# Reshaping a minibinder for a bacterial transcriptional regulator

The surface covered by this minibinder ran across helices, a short strand and loops of its target, a bacterial transcriptional regulator. The binder met it mainly with its third helix.

Target sequence: MQITSRFTVAIHTMLCIAHYEGKKKMTSAALAGSTGADATIIRRLLGQLQTAGYVKVNAGVGGAHLIKPLKDITLLDLFRAVDAETRNLFRFYENPDCVCPVGNNIHSVLDGHLCEVQQAMYNKMQEINLQTLYEEIEPLLSKDGENLSS

Starting binder: GFEEFEELLEKYNKKFEEKLKESGKSFEEVFEEFAKIMIKPILKLKEEERKEAILMLYDIAFSRTLERGLEYDEEEMEKIVDKAIEEAKKQ

Predicted starting complex, target first:
Amino acid sequence: MQITSRFTVAIHTMLCIAHYEGKKKMTSAALAGSTGADATIIRRLLGQLQTAGYVKVNAGVGGAHLIKPLKDITLLDLFRAVDAETRNLFRFYENPDCVCPVGNNIHSVLDGHLCEVQQAMYNKMQEINLQTLYEEIEPLLSKDGENLSS
Amino acid sequence: GFEEFEELLEKYNKKFEEKLKESGKSFEEVFEEFAKIMIKPILKLKEEERKEAILMLYDIAFSRTLERGLEYDEEEMEKIVDKAIEEAKKQ
């Protein structure tokens, strides 16, 4: 299972929707072309993002539109919206070998540290919102578009 | 060409929407009728254009499903499109 592919495609998708608002319809086909992800994956993500209240998919070939400000959507919000199966990043063998001293004690030593690592990741994701990413990428997109269009 | 296909798609997409408002048929039944109409002009397109045209059919099915508050069934829509393709090729 690749946690990062759905999550990173969701970020990419949201930034495309924001950038092309009022310029180009963000259909599943257009987003598949930009992200390189299969259109089936894009449709699943758009459904999840709409359920979370971040986008609305207009009927027909009308495309997806933002309905929540980018500043109000954190990376953690997106991670939770599109990754329903991954809640614990670290799978640990449930192997209580009472005759092996290391196996008998490994959970008591390691579980707390892994919980802290996972929580640190969530805390960082909470600190980053999509508006920050949009402000970082937008100048790069405008320069490329102006060079090709002008 | 593809422009002529796009004009046909818009025309029949409007008819698809109208038929969805009529009672007595399921979403799948109405989409099947729409797909059967659109597959014929799709098969006349160049191969690269056919892939894009088929994706547009799925976009329409997907967005119309969401508009109605229904759950999108990717496998069922694929079966409908595949059936339409097979029937069009046998003629």

Every structure and outcome here came from computation, with nothing measured in an assay. Each design was built on the best design so far and compared with it.

## Leucine in place of Phe62

We began on the binder's third helix, where Phe62 rested against the target's Arg43, Leu46 and Val57. With leucine there, predicted binding improved, and the replacement was kept.

Leu62 touched only Arg43, while binder Leu66 reached target Gln50. Binder Asp59 and Ile60 lost contacts with target Ala29 and Val61, respectively. A smaller hydrophobic group may have let the helix settle differently, though the contacts alone did not explain the gain.

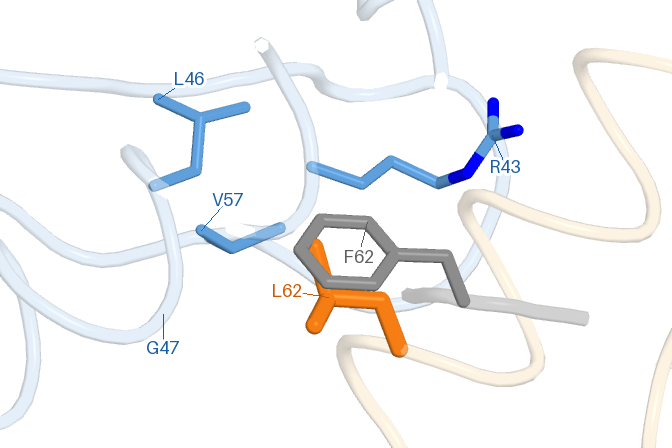
Leucine (new, orange) in place of Phe62 (old, gray), beside target Arg43, Leu46 and Val57 (blue). These views use one predicted model apiece and draw its polar contacts as dashes; some don't hold up in repeat predictions, and the text doesn't count them.

## Glutamate, valine and methionine in place of Tyr58, Leu66 and Glu74

Binder Tyr58 lay against target Arg43, and Leu66 against Gly47 and Gln50. Glu74, on the fourth helix, hydrogen-bonded to target Thr40 and paired with Arg43.

The calculation strongly disfavored this trio and found no reliable binding arrangement. Losing Glu74's charge may have contributed, but the three effects could not be separated.

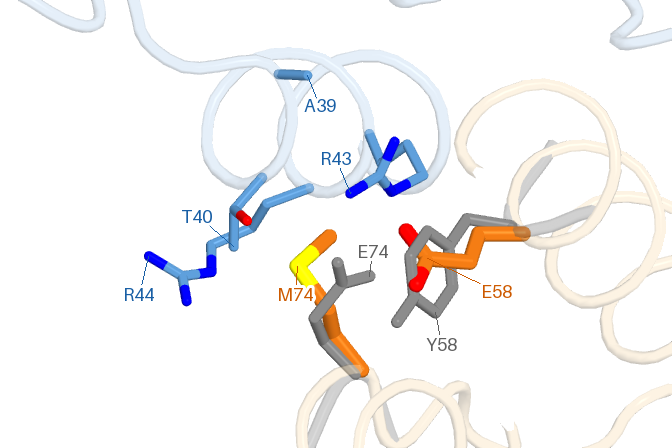
Met74 and Glu58, overlaid on the earlier pose near target Thr40 and Arg43.

## Threonine, phenylalanine and tryptophan in place of Leu62, Leu66 and Glu74

The binder's Leu62 touched target Arg43, Leu66 covered Gly47 and Gln50, and Glu74 engaged Thr40 and Arg43.

This design was predicted to bind far worse, and its placement was uncertain. The added aromatic bulk, the lost charge or threonine's poor helix-forming tendency could each have mattered.

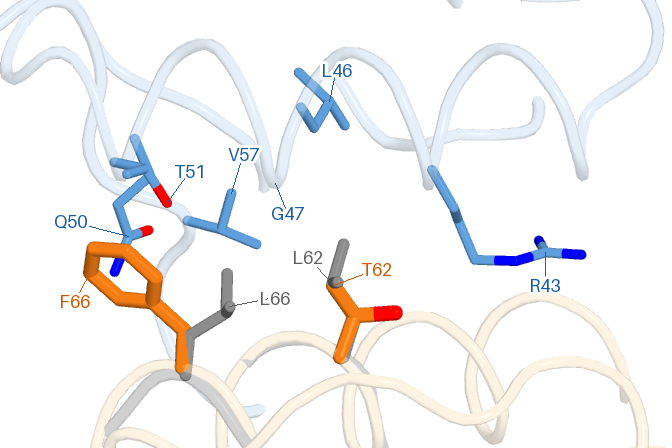
Phe66 and Thr62, overlaid on the earlier pose near target Arg43, Gly47 and Gln50.

## Tryptophan, isoleucine and aspartate in place of Arg64, Leu66 and Glu67

Binder Arg64 and Glu67 only grazed target Ala59, while Leu66 sat on Gly47 and Gln50.

The modelled interaction got much weaker, leaving no dependable pose. Leu66 had the most contact to lose, which made it a suspect without establishing blame.

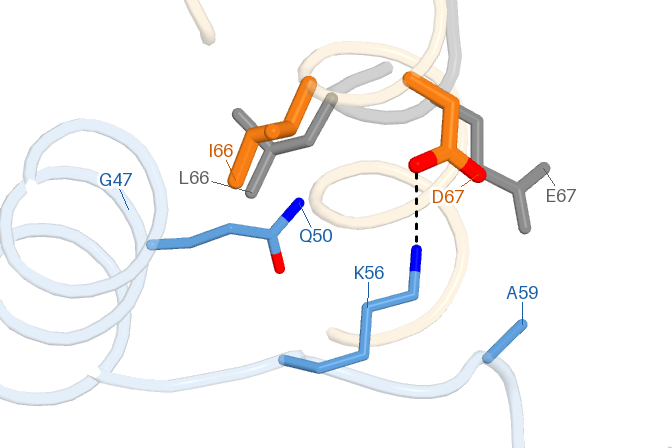
Ile66 and Asp67 near target Gly47, Gln50 and Ala59.

## Threonine in place of Asp59

Binder Asp59 hydrogen-bonded to both the backbone and side chain of target Ser28.

Threonine was predicted to be very harmful, and the binder could not be placed with confidence. Its neutral hydroxyl was probably a poor substitute for a carboxylate, whose two oxygens can accept several hydrogen bonds.

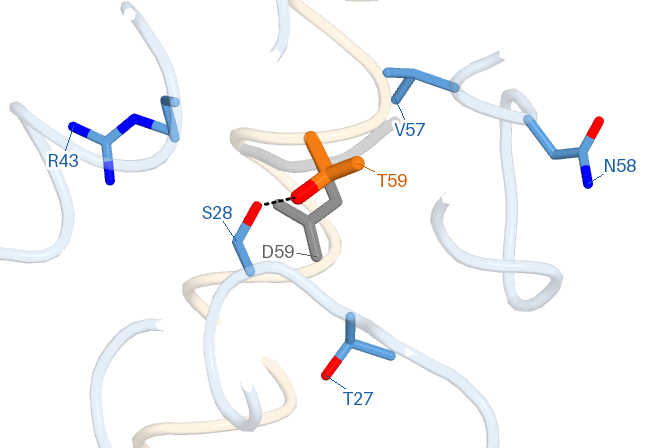
Thr59 near target Thr27, Ser28 and Arg43.

## Serine in place of Asp59

The next replacement took the same aspartate away from target Ser28. Predicted binding fell sharply, again without a trustworthy pose.

Serine lacks threonine's branching, so the likelier cause of both results was the missing carboxylate.

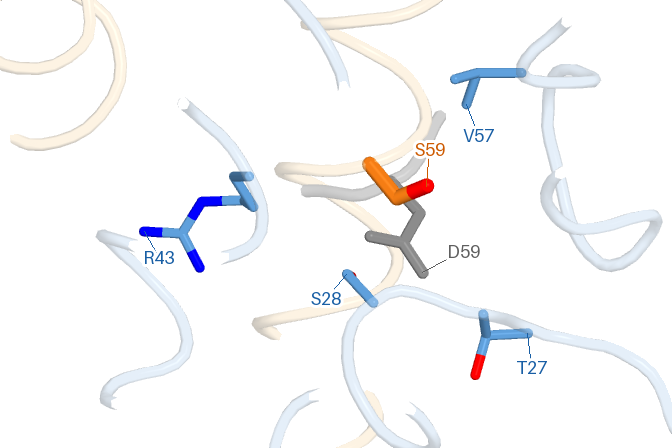
Ser59 near target Thr27, Ser28 and Arg43.

## Aspartate in place of Leu55

A turn earlier on the same helix, binder Leu55 leaned on target Ala29. Aspartate was favored by the calculation and was carried forward.

Asp55 gave up that contact and formed a salt bridge with target Arg43. Another negative charge beside this arginine was apparently worth more than a small hydrophobic contact.

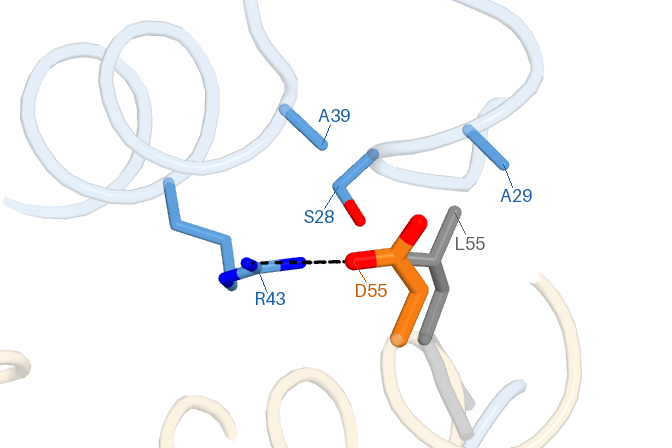
Asp55 in place of leucine, near target Ala29 and Arg43.

## Histidine in place of Leu66

Binder Leu66 now touched target Gly47, Gln50 and Val57. With histidine, the design was predicted to bind much worse.

No convincing complex emerged. A flat, polar ring probably could not match leucine's fit against the shallow surface at Gly47.

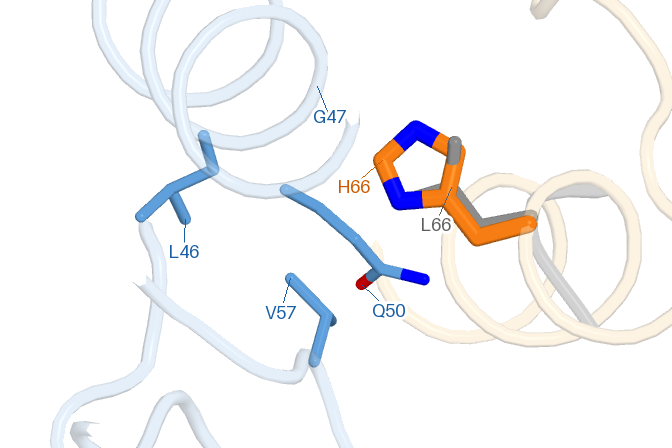
His66, overlaid on the earlier pose near target Gly47, Gln50 and Val57.

## Glutamate in place of Asp59 and Leu62, glutamine in place of Ser63

Binder Asp59 engaged target Ser28 and Arg43, and Leu62 lay on Arg43, Leu46 and Val57. Ser63 touched target Ala59 and hydrogen-bonded to the Gly60 backbone.

Together the replacements were predicted to be very harmful, with the pose left unresolved. Charge on a hydrophobic patch or longer side chains in close quarters might have been responsible.

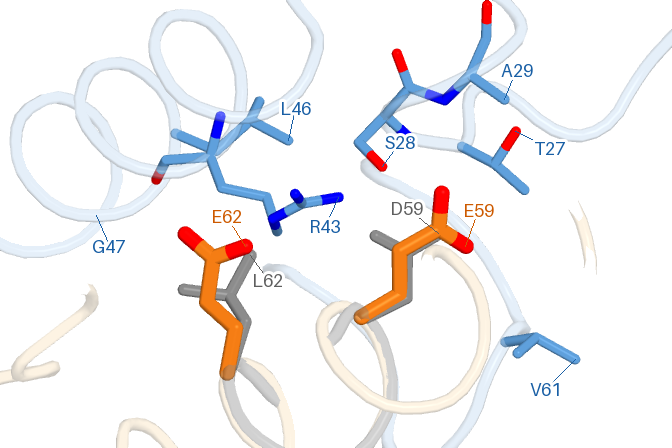
Glu62 and Glu59, overlaid on the earlier pose near target Ser28, Arg43 and Leu46.

## Aspartate in place of Leu66

Here binder Leu66, still on target Gly47, Gln50 and Val57, became an acid. Predicted binding was reduced, and the leucine stayed.

Asp66 kept Gln50 and paired with target Lys56, while binder Ser63 gained hydrogen bonds to the backbone of target Val57 and Ala59. These apparently did not repay the lost packing on Gly47 and Val57.

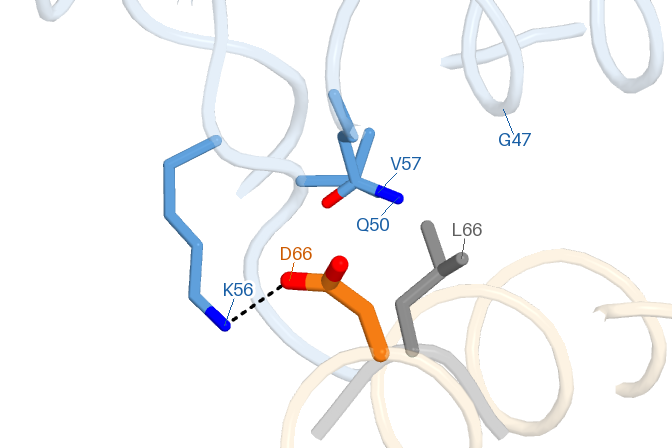
Asp66 near target Gly47, Gln50, Lys56 and Val57.

## Alanine in place of Asn13, leucine in place of Tyr58

Asn13, on the binder's first helix, brushed target Gly60, and Tyr58 rested on Arg43. The modelled interaction got stronger, so both replacements were retained.

Ala13 made no lasting target contact, and Leu58 still lay on Arg43. Binder Glu75 gained a salt bridge to target Arg44, and Glu78 a hydrogen bond to Thr40. The fourth helix may have seated better, although neither replacement could be credited alone.

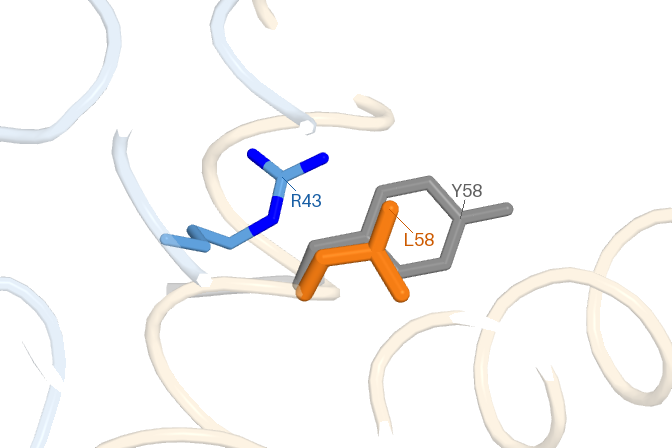
Leu58 in place of tyrosine, beside target Arg43.

## Valine in place of Glu74

Binder Glu74 touched target Thr40 and Arg44, hydrogen-bonding to the former and forming a salt bridge with Arg43. The calculation disfavored valine, and it was dropped.

Val74 preserved the packing but lost both polar interactions. Binder Glu78 picked up Arg43, seemingly without compensating in full.

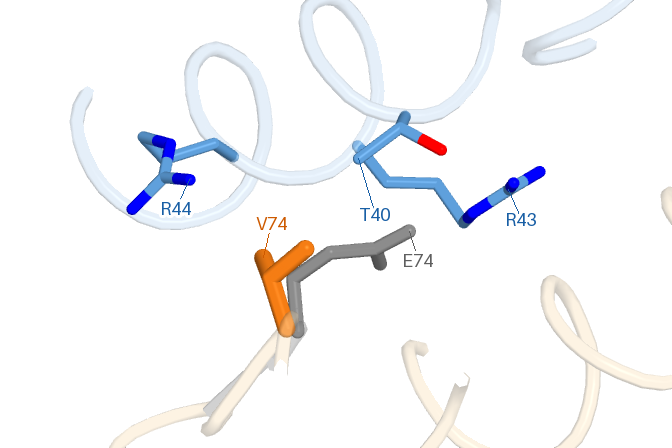
Val74 near target Thr40, Arg43 and Arg44.

## Tyrosine in place of Leu62

Binder Leu62 was nestled against target Arg43, Leu46 and Val57. Tyrosine greatly reduced predicted binding and left the docking uncertain.

Phenylalanine had been accommodated here at the start, so ring size was probably only part of the problem. The hydroxyl may have been crowded or buried without a partner.

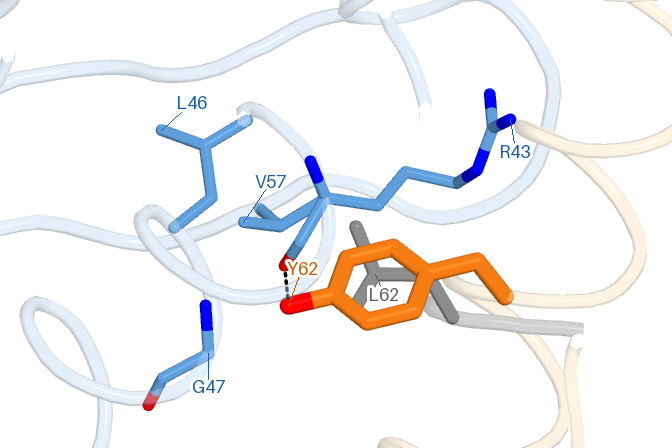
Tyr62 near target Arg43, Leu46 and Val57.

## Threonine in place of Ile60

Binder Ile60 lay against the target loop at Gly60 and Val61. Threonine was predicted to be helpful, and this became the best design so far.

Thr60 touched target Ala59 and hydrogen-bonded to the Gly60 backbone. On the binder's first helix, Glu6 and Glu10 reached target Val61, and Leu9 reached Gly60. Binder Ser63 lost its bond to Gly60, and Leu62 and Leu66 lost Leu46 and Val57, respectively. A smaller, polar residue probably suited the exposed backbone and let the first helix approach.

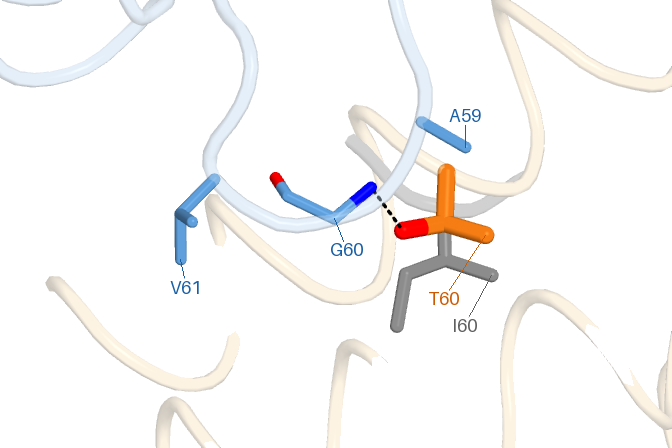
Thr60 in place of isoleucine, beside target Ala59, Gly60 and Val61.

## Valine, tryptophan and tyrosine in place of Glu10, Leu62 and Leu66

Binder Glu10 hydrogen-bonded to the backbone of target Val61. Leu62 touched Arg43 and Val57, and Leu66 touched Gly47 and Gln50.

This combination was predicted to bind far worse, with no credible pose. Two large rings may have overcrowded the interface, though the removal of Glu10 could also have counted.

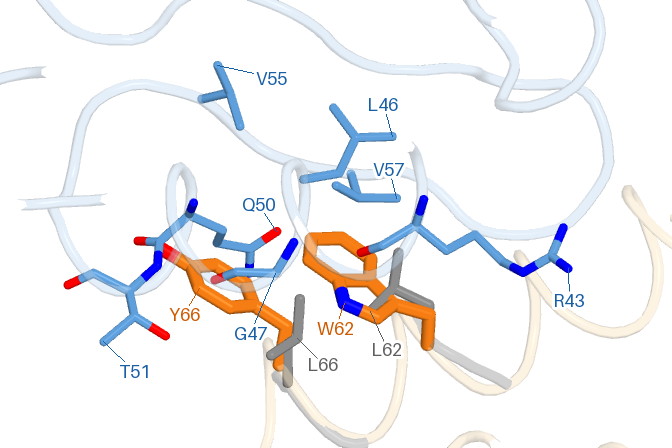
Trp62 and Tyr66, overlaid on the earlier pose near target Arg43, Gly47, Gln50 and Val57.

## Glutamine, aspartate and alanine in place of Glu6, Glu10 and Ser63

Binder Glu6 and Glu10 touched target Val61, with Glu10 bonded to its backbone. Ser63 lay along target Val57, Asn58 and Ala59, hydrogen-bonding to the backbone of Val57 and Ala59. Predicted binding improved, and all three replacements were kept.

Gln6 and Asp10 preserved their predecessors' contacts, while binder Met56 lost touch with Val61. Ala63 kept the packing without the hydrogen bonds. Alanine's preference for helices may have helped, but the contacts offered no clear explanation.

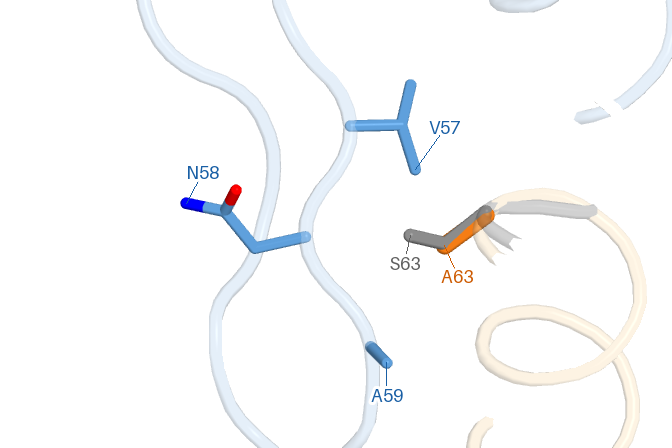
Ala63 in place of serine, against target Val57, Asn58 and Ala59.

## What the target asked of a binder

That last design was the best overall, with a confidently modelled interface and far better predicted binding than the start. It carried Gln6, Asp10, Ala13, Asp55, Leu58, Thr60, Leu62 and Ala63.

Final binder: GFEEFQELLDKYAKKFEEKLKESGKSFEEVFEEFAKIMIKPILKLKEEERKEAIDMLLDTALARTLERGLEYDEEEMEKIVDKAIEEAKKQ

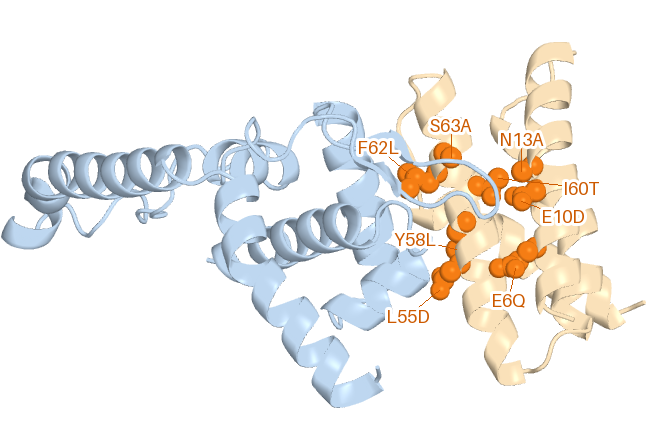
The final complex, with the target pale blue, the binder pale orange and the changed side chains as orange spheres.

The predictions favored surrounding target Arg43 with acids at binder positions 55, 59 and 74, with Leu58, Leu62 and Tyr72 packed against it. Asp59 also held target Ser28, and Glu74 held Thr40. Leucine was the preferred residue tried at binder position 62, beside target Val57, and at 66, over Gly47 and Gln50.

Along the target's stretch from Val57 to Val61, the calculation favored small binder residues: threonine at 60 and, as part of a combination, alanine at 63. The first helix covered the loop through Gln6, Leu9 and Asp10.

The predictions argued against removing the carboxylate at binder position 59 or 74, and against tyrosine at 62 or histidine or aspartate at 66. A new salt bridge was favored at position 55, but not at 66, where it came at the expense of leucine's packing.